# Editing a helical minibinder against a methyltransferase domain protein

The target is a methyltransferase type 11 domain-containing protein, and the sequence used here may be just one domain of it. Its binding site is a mostly helical stretch near the C-terminus, with charged and polar side chains at one end and hydrophobic ones along the rest.

Target sequence: MILDLGCGEKKVEGSIGVDNVALPGVDVVHDLSIFPYPFKDESADVIYLNNIIEHLPDTIKVMEEMYRILKPGGLLHIETVYWNHKDSISDPQHKSFFNETTWEFFTGKRKTYYTKAQFRMESFKYTYDYRTRKLCLGIKPLMNVLSFFLCNIRAGMIVELRK

The starting minibinder had 79 residues: SFDELSLQEQDEAMAQSNRDFDQIDRNLLRRLRDLREEYEESGGDQKVLAKIEDTQLDIVYLRSIHRQLIRKFREFRAQ

A model of the two together, with the target as the first chain:
Amino acid sequence: MILDLGCGEKKVEGSIGVDNVALPGVDVVHDLSIFPYPFKDESADVIYLNNIIEHLPDTIKVMEEMYRILKPGGLLHIETVYWNHKDSISDPQHKSFFNETTWEFFTGKRKTYYTKAQFRMESFKYTYDYRTRKLCLGIKPLMNVLSFFLCNIRAGMIVELRK
Amino acid sequence: SFDELSLQEQDEAMAQSNRDFDQIDRNLLRRLRDLREEYEESGGDQKVLAKIEDTQLDIVYLRSIHRQLIRKFREFRAQ
């Protein structure tokens, strides 16, 4: 089973689409701020959180639900905005802000008692603001220097976590 | 992280960043020159004009972020 949580009008192909509004392509109407989610333990092979986790107020509970619903060896795919990009702070519906170290709380890299939902980091990459990506993407050391000093360089993150 | 580098390593990273900016700037100026020639040869092709305008915005953006980087590095080292 493949889940697309917060799918909107166009879900990931072959997925079960979940949204709080009955739109074309939505298979399950559920408010993702309401726990538990209407899926059984260890029932999903892949879960997509594309541009949704930043809209949700309780990141720890969301990640715990992802861990619960995923089968052993299941994949969590997250696409979200980077904390210091204008798109992160300009949207009045954004409730949570993330950087690269956020995921360390869920991957055993940072020792914490916050949650037992612990994944293996399978992949991580930044996405970049359009002009920065266009002009500087092939020069990774430059991108790192720019991102340390300036906002609006890193636009987002694509994170894949394995149960 | 940049702040974990030695002062010498930080200076070298900035020098390299400045060289990268200078190279990108030269490449953009060459692209702009070539596009202006293409525009003239085409008799004013609107697709070529759009590329000229986009390249001009790229140059403005590049020079702006380069100046901001220099300012931020100076402030970082002065504290």

At the polar end, the binder's Asp54 and Asp58 formed salt bridges with the target's Arg131 and Lys134, while its Tyr61 hydrogen-bonded to Thr132. The binder's first helix lay against the target's Leu135, Ile139, Leu142 and Leu146. At the far end, the binder's Phe2, Leu69, Phe73 and Phe76 gathered around the target's Val145, Phe148 and Phe149.

All structures and effects on binding described here were computed rather than measured, so they may be mistaken. In each round, a script made edits to the best binder so far, called the parent.

## Round 1: Phe2Asp + Ile24Thr

Phe2Asp + Ile24Thr underperformed the starting design by a wide margin in silico. In the parent, Phe2 reached from the N-terminal loop to the target's Val145, Phe148 and Phe149, and Ile24 on helix 1 rested on the target's Ile139. The variant could not be placed reliably on the target. Both edits put polar groups against greasy surfaces, so either could have been responsible.

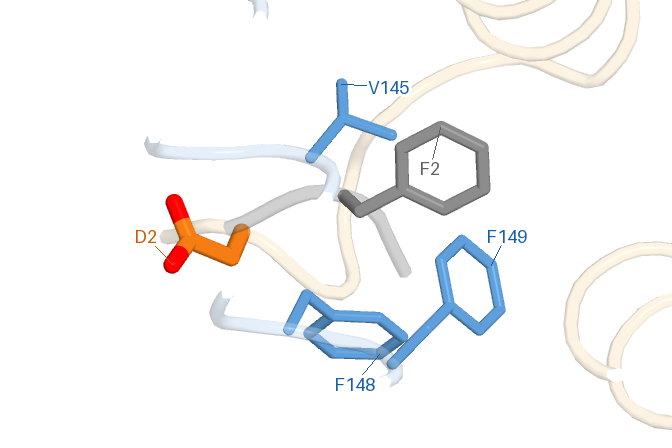
Phe2Asp near the target's Val145, Phe148 and Phe149, overlaid on the parent's pose, with the old side chain gray, the new one orange and target residues blue. Only one of the repeated predictions is pictured each time, with dashes for its possible hydrogen bonds; the description keeps to bonds found in a majority of the models.

## Round 2: Ile24His + Tyr61Phe + Phe76Ala

Ile24His + Tyr61Phe + Phe76Ala was expected to reduce affinity. His24 stayed against the target's Ile139 and added a hydrogen bond to the backbone of Leu135. On helix 2, Phe61 lay against the target's Arg131, Thr132 and Leu135 but lacked the hydroxyl that had bonded to Thr132. Ala76 lost the target's Phe148 and only grazed Phe149. The missing hydroxyl and the missing ring at 76 were both plausible costs.

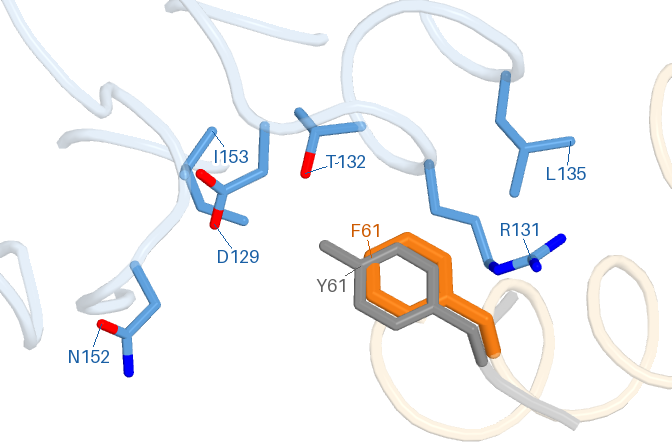
Tyr61Phe among target residues including Arg131, Thr132 and Leu135.

## Round 3: Tyr61Arg + Leu69Tyr

The pair Tyr61Arg + Leu69Tyr also underperformed in silico. Tyr69, on helix 2, touched the same target residues as the leucine had: Val145, Leu146 and Phe149. Arg61, however, gave up the hydrogen bond to the target's Thr132 and brought a positive charge close to Arg131. The binder's Asp54 also lost its salt bridges. Repulsion was a likely explanation, though the tyrosine's bulk may have contributed.

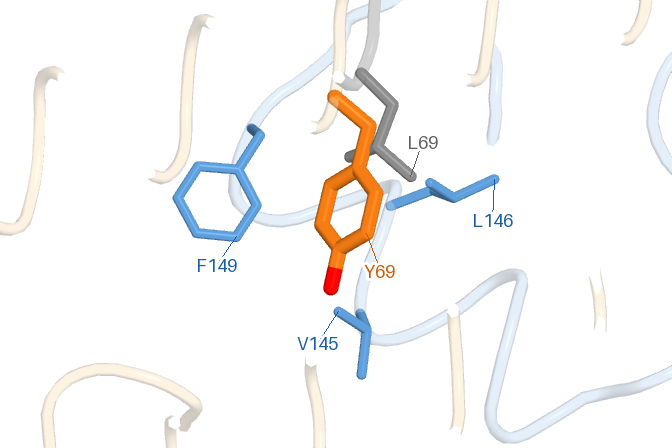
Leu69Tyr beside the target's Val145, Leu146 and Phe149.

## Round 4: Tyr61Gly + Ile65Asn

With Tyr61Gly + Ile65Asn, a large reduction in affinity was expected. Tyr61 had leaned on the target's Arg131 and bonded to Thr132, while Ile65, one turn along, had brushed Leu146 and Leu150. No trustworthy bound structure emerged. Glycine removes the side chain and tends to loosen a helix, and asparagine is a poor partner for leucines, so both may have hurt.

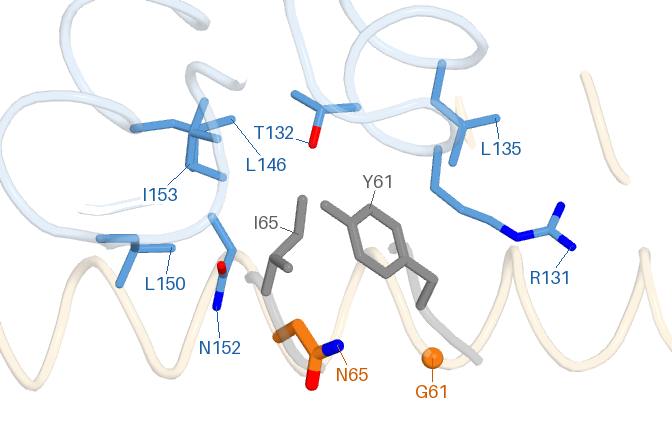
Tyr61Gly + Ile65Asn overlaid on the parent's pose, near the target's Arg131, Thr132, Leu146 and Leu150.

## Round 5: Asp20Pro + Ile24Lys + Phe73Arg

In silico, Asp20Pro + Ile24Lys + Phe73Arg fell far below the parent. Asp20 and Ile24 had flanked the target's Ile139, and Phe73 on helix 2 had rested on Phe149. The variant's position on the target was too uncertain to interpret. Proline could have disrupted helix 1, and the other edits placed charges against hydrophobic residues.

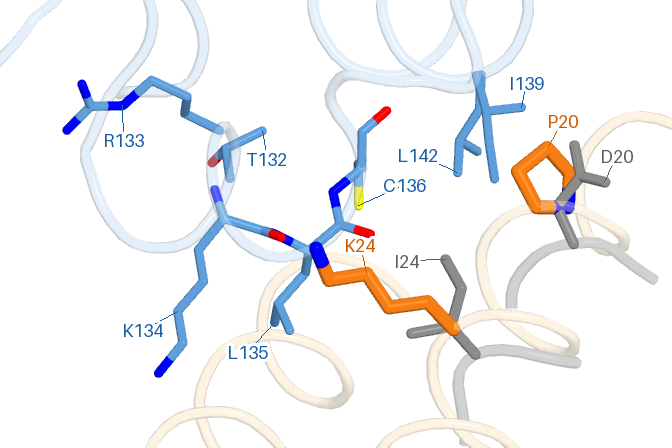
Ile24Lys and Asp20Pro overlaid on the parent's pose, near the target's Leu135, Ile139 and Leu142.

## Round 6: Asp20Ser + Leu69Arg

Asp20Ser + Leu69Arg was expected to reduce affinity sharply. Asp20 had touched the target's Ile139, and Leu69 had nestled among Val145, Leu146 and Phe149. Again there was no dependable model of the complex. Burying arginine in that oily patch seemed the likelier problem, but the serine was not tested alone.

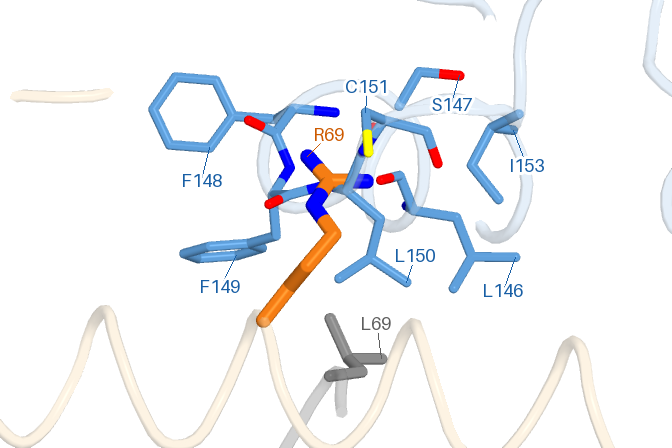
Leu69Arg overlaid on the parent's pose, near the target's Leu146, Phe149 and Leu150.

## Round 7: Phe21Leu + Arg74Glu

Phe21Leu + Arg74Glu was expected to enhance affinity, and the variant became the parent. On helix 1, Phe21 had touched the target's Leu142 and Leu146, whereas Leu21 kept only Leu142. Position 74, on helix 2, made no lasting target contact with either side chain. The contacts did not explain the gain. Leucine may have fitted more comfortably, or glutamate may have improved the charge balance of an arginine-rich helix.

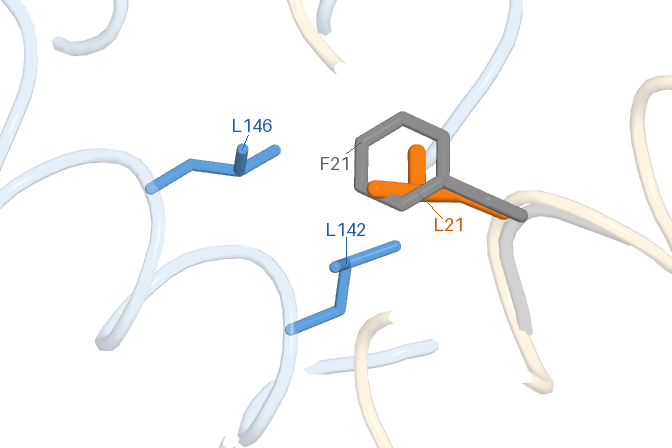
Phe21Leu beside the target's Leu142 and Leu146.

## Round 8: Phe2Leu + Ser17Ala

Phe2Leu + Ser17Ala performed about as well as the parent in silico and was not kept. Leu2 held on to the target's Phe148 and Phe149 but lost Val145. On helix 1, Ser17 had only skimmed Leu142 and Val145, and Ala17 settled against Val145. Both edits may have been harmless, or a small loss may have offset a small gain.

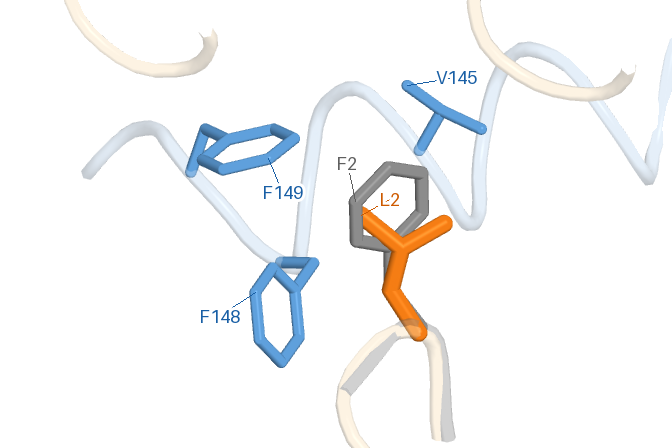
Phe2Leu beside the target's Val145, Phe148 and Phe149.

## Round 9: Ser17Trp + Phe76Ser

A steep drop in affinity was expected from Ser17Trp + Phe76Ser. Trp17 spread over the target's Leu142, Val145 and Phe149, far more than serine had covered. Ser76, meanwhile, lost the target's Phe148 and scarcely reached Phe149. The tryptophan may have failed to make up for the lost ring, or may itself have crowded the interface.

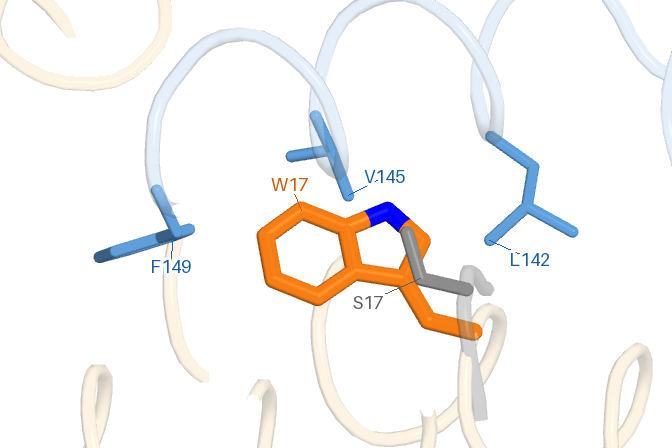
Ser17Trp beside the target's Leu142, Val145 and Phe149.

## Round 10: Phe2Ile + Asp58Tyr + Ile65Ala

Phe2Ile + Asp58Tyr + Ile65Ala underperformed badly in silico. In the parent, Phe2 met the target's Val145, Phe148 and Phe149, Asp58 paired with Arg131 and Lys134, and Ile65 rested on Leu146. No convincing binding mode was found for the variant. Losing the charge at 58 was a natural suspect, although the other edits also shrank hydrophobic side chains.

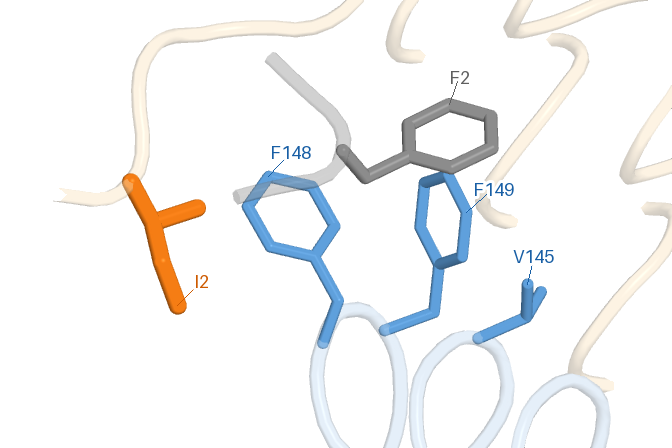
Phe2Ile overlaid on the parent's pose, near the target's Val145, Phe148 and Phe149.

## Round 11: Asp54Glu + Tyr61Trp + Arg71Gln

Asp54Glu + Tyr61Trp + Arg71Gln outperformed the parent in silico, and all three edits were carried forward. The longer Glu54, on helix 2, kept the salt bridges to the target's Arg131 and Lys134 and added a hydrogen bond to Tyr130. Trp61 gave up tyrosine's hydrogen bond but lay across the target's Arg131, Thr132 and Leu135, while the binder's Leu62 lost touch with Leu135. Position 71 had no steady target contact before or after.

A broad indole ring suits both leucine and the flat face of arginine, which may have helped, but the gain belonged to the edits as a group.

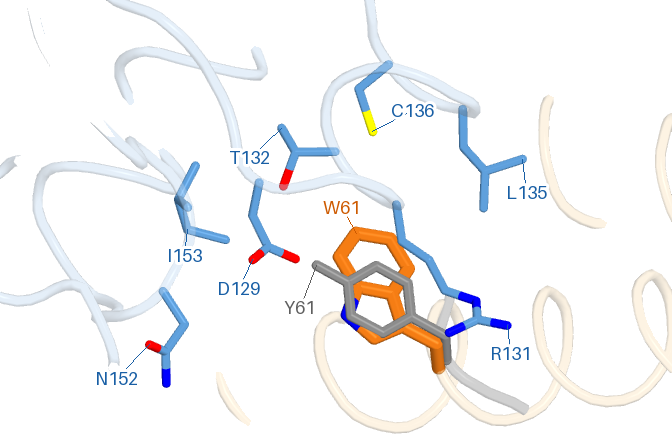
Tyr61Trp among target residues including Arg131, Thr132 and Leu135.

## Round 12: Asp3Ser + Trp61Met + Phe73Gly

Asp3Ser + Trp61Met + Phe73Gly was expected to reduce affinity relative to the new parent. In the loop, Ser3 touched the target's Phe148 as aspartate had. Met61 kept Arg131 and Leu135 but lost Thr132, and Gly73 hardly met Phe149. Elsewhere, the binder's Ile24 and Leu28 left Leu135, and its Glu54 lost the salt bridge to Arg131. Removing both aromatic rings probably loosened the fit.

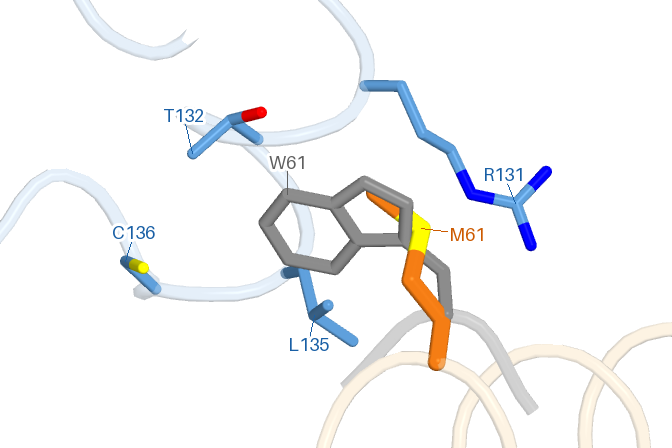
Trp61Met beside the target's Arg131, Thr132, Leu135 and Cys136.

## Round 13: Glu54Asp + Leu57Glu

Glu54Asp + Leu57Glu left the expected affinity essentially unchanged, so the parent stayed. Asp54 kept the salt bridge to the target's Lys134 but lost Tyr130 and Arg131. One turn along helix 2, Glu57 formed a salt bridge with Arg131, which leucine had merely grazed. The arginine appeared simply to have changed partners.

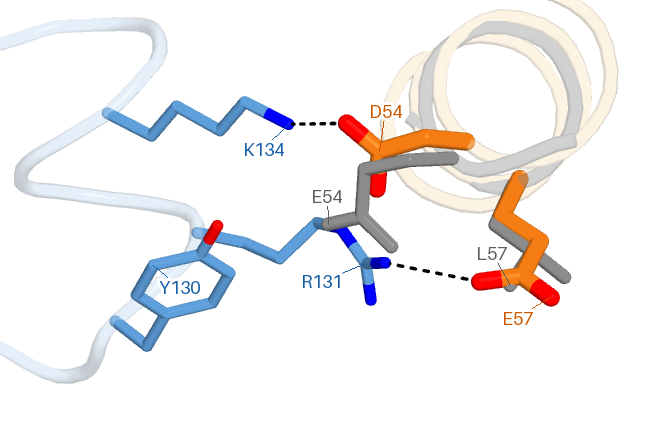
Glu54Asp + Leu57Glu beside the target's Tyr130, Arg131 and Lys134.

## Round 14: Ser17Ala + Glu54Asp

In silico, Ser17Ala + Glu54Asp roughly matched the parent and was set aside. Ala17 again rested on the target's Val145. Asp54 bridged to both Arg131 and Lys134 but lost the hydrogen bond to Tyr130. That bond therefore looked dispensable, hinting that the gain in round 11 owed more to Trp61 or Gln71, unless the alanine masked a loss here.

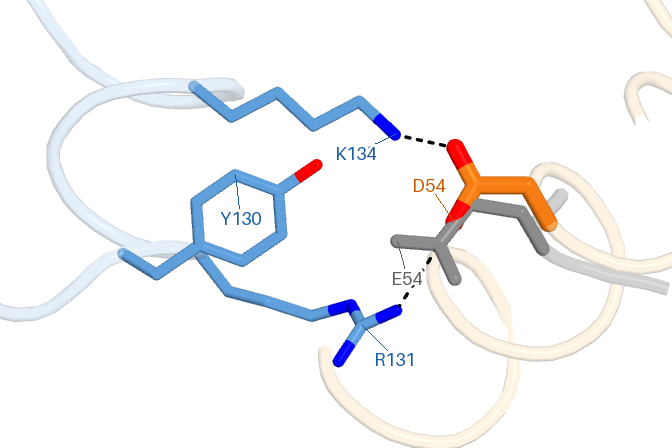
Glu54Asp beside the target's Tyr130, Arg131 and Lys134.

## Round 15: Lys47Glu + Leu57Glu

Little change in affinity was expected from Lys47Glu + Leu57Glu, and neither edit was kept. Position 47, on helix 2, remained without a steady target contact. Glu57 again turned a glancing touch on the target's Arg131 into a salt bridge, but the binder's Glu54 lost its own bridge to that residue. The extra acid seemed to compete for the same partner.

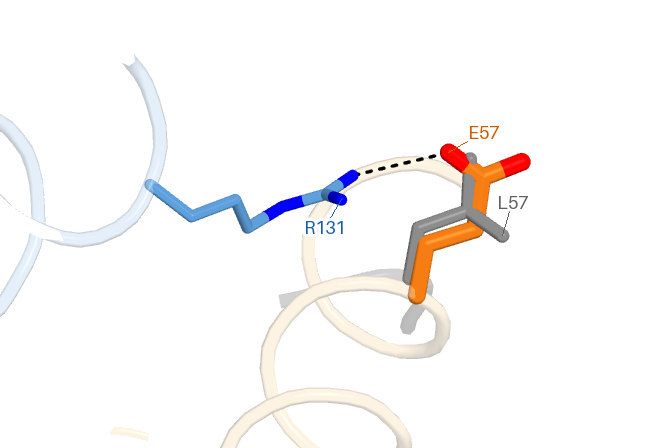
Leu57Glu beside the target's Arg131.

## Round 16: Ser17Trp + Ile65Gln + Phe76Leu

Ser17Trp + Ile65Gln + Phe76Leu greatly underperformed the parent in silico. Trp17 reached the target's Val145 and Phe149. Gln65 lost isoleucine's contact with Leu146 and only brushed Leu150 and Ile153, while Leu76 kept Phe149 but lost Phe148. As in round 9, added bulk at 17 came with a smaller residue at 76, so their effects could not be separated from each other or from the polar edit at 65.

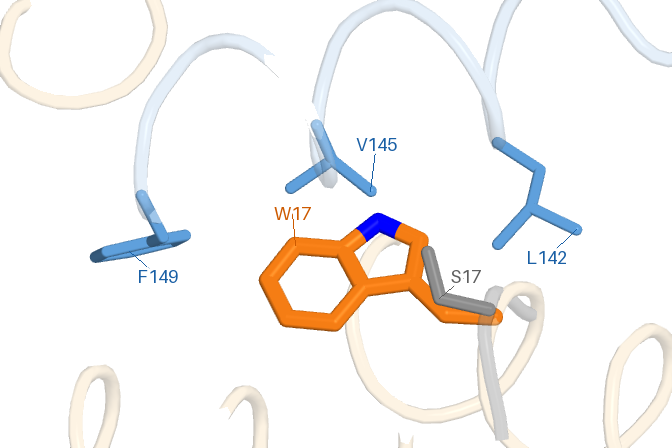
Ser17Trp beside the target's Leu142, Val145 and Phe149.

## Round 17: Ser17Leu + Leu21Phe + Phe73Thr

Ser17Leu + Leu21Phe + Phe73Thr was expected to reduce affinity substantially. Leu17 sat against the target's Leu142 and Val145, which serine had only skimmed. The restored Phe21 touched Leu142 without regaining Leu146, and Thr73 still reached Phe149. These contacts did not account for so large a drop. Crowding around Leu142 and the lost ring at 73 were both possible causes.

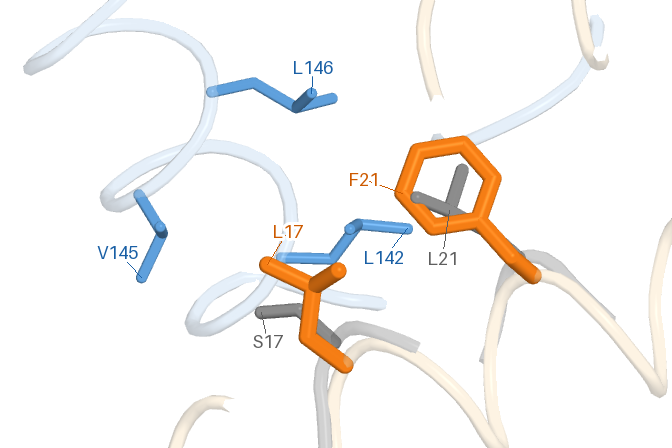
Ser17Leu + Leu21Phe beside the target's Leu142, Val145 and Leu146.

## The resulting design

The best design was the round 11 variant, carrying Phe21Leu + Asp54Glu + Tyr61Trp + Arg71Gln + Arg74Glu. It outperformed the starting design in silico, and its interface was predicted with confidence.

Final sequence: SFDELSLQEQDEAMAQSNRDLDQIDRNLLRRLRDLREEYEESGGDQKVLAKIEETQLDIVWLRSIHRQLIQKFEEFRAQ

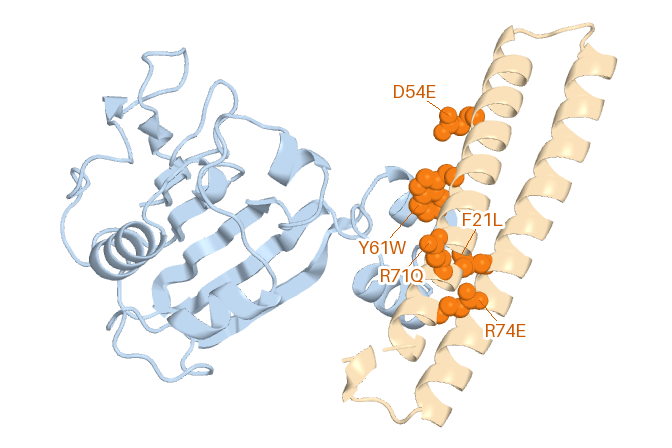
The final complex, with the target pale blue, the binder pale orange and side chains that differ from the start shown as orange spheres.

## What this target wants from a binder

Because edits always came in groups, preferences at single positions remain inferences. At the polar end, the predictions favored acids at binder positions 54 and 58, facing the target's Arg131 and Lys134. Either aspartate or glutamate served at 54, and another acid at 57 brought no clear gain. Position 61 did best with a large aromatic, tryptophan in the best design, lying over the target's Arg131, Thr132 and Leu135.

Along the hydrophobic stretch, the predictions favored aliphatic side chains at binder positions 21, 24, 65 and 69, against the target's Leu135, Leu142, Leu146 and Phe149. The unedited Leu28 also covered Leu135. Around the target's Phe148 and Phe149, they favored phenylalanine at 73 and 76, since every variant that replaced either fared worse. Position 2 worked with phenylalanine or, alongside Ala17, leucine.

The predictions argued against a positive charge next to the target's Arg131, new polar or charged groups on the hydrophobic stretch, and glycine or proline in the binder's helices. They also favored a small serine or alanine at binder position 17, where larger residues reached more of the target but appeared only in much poorer designs.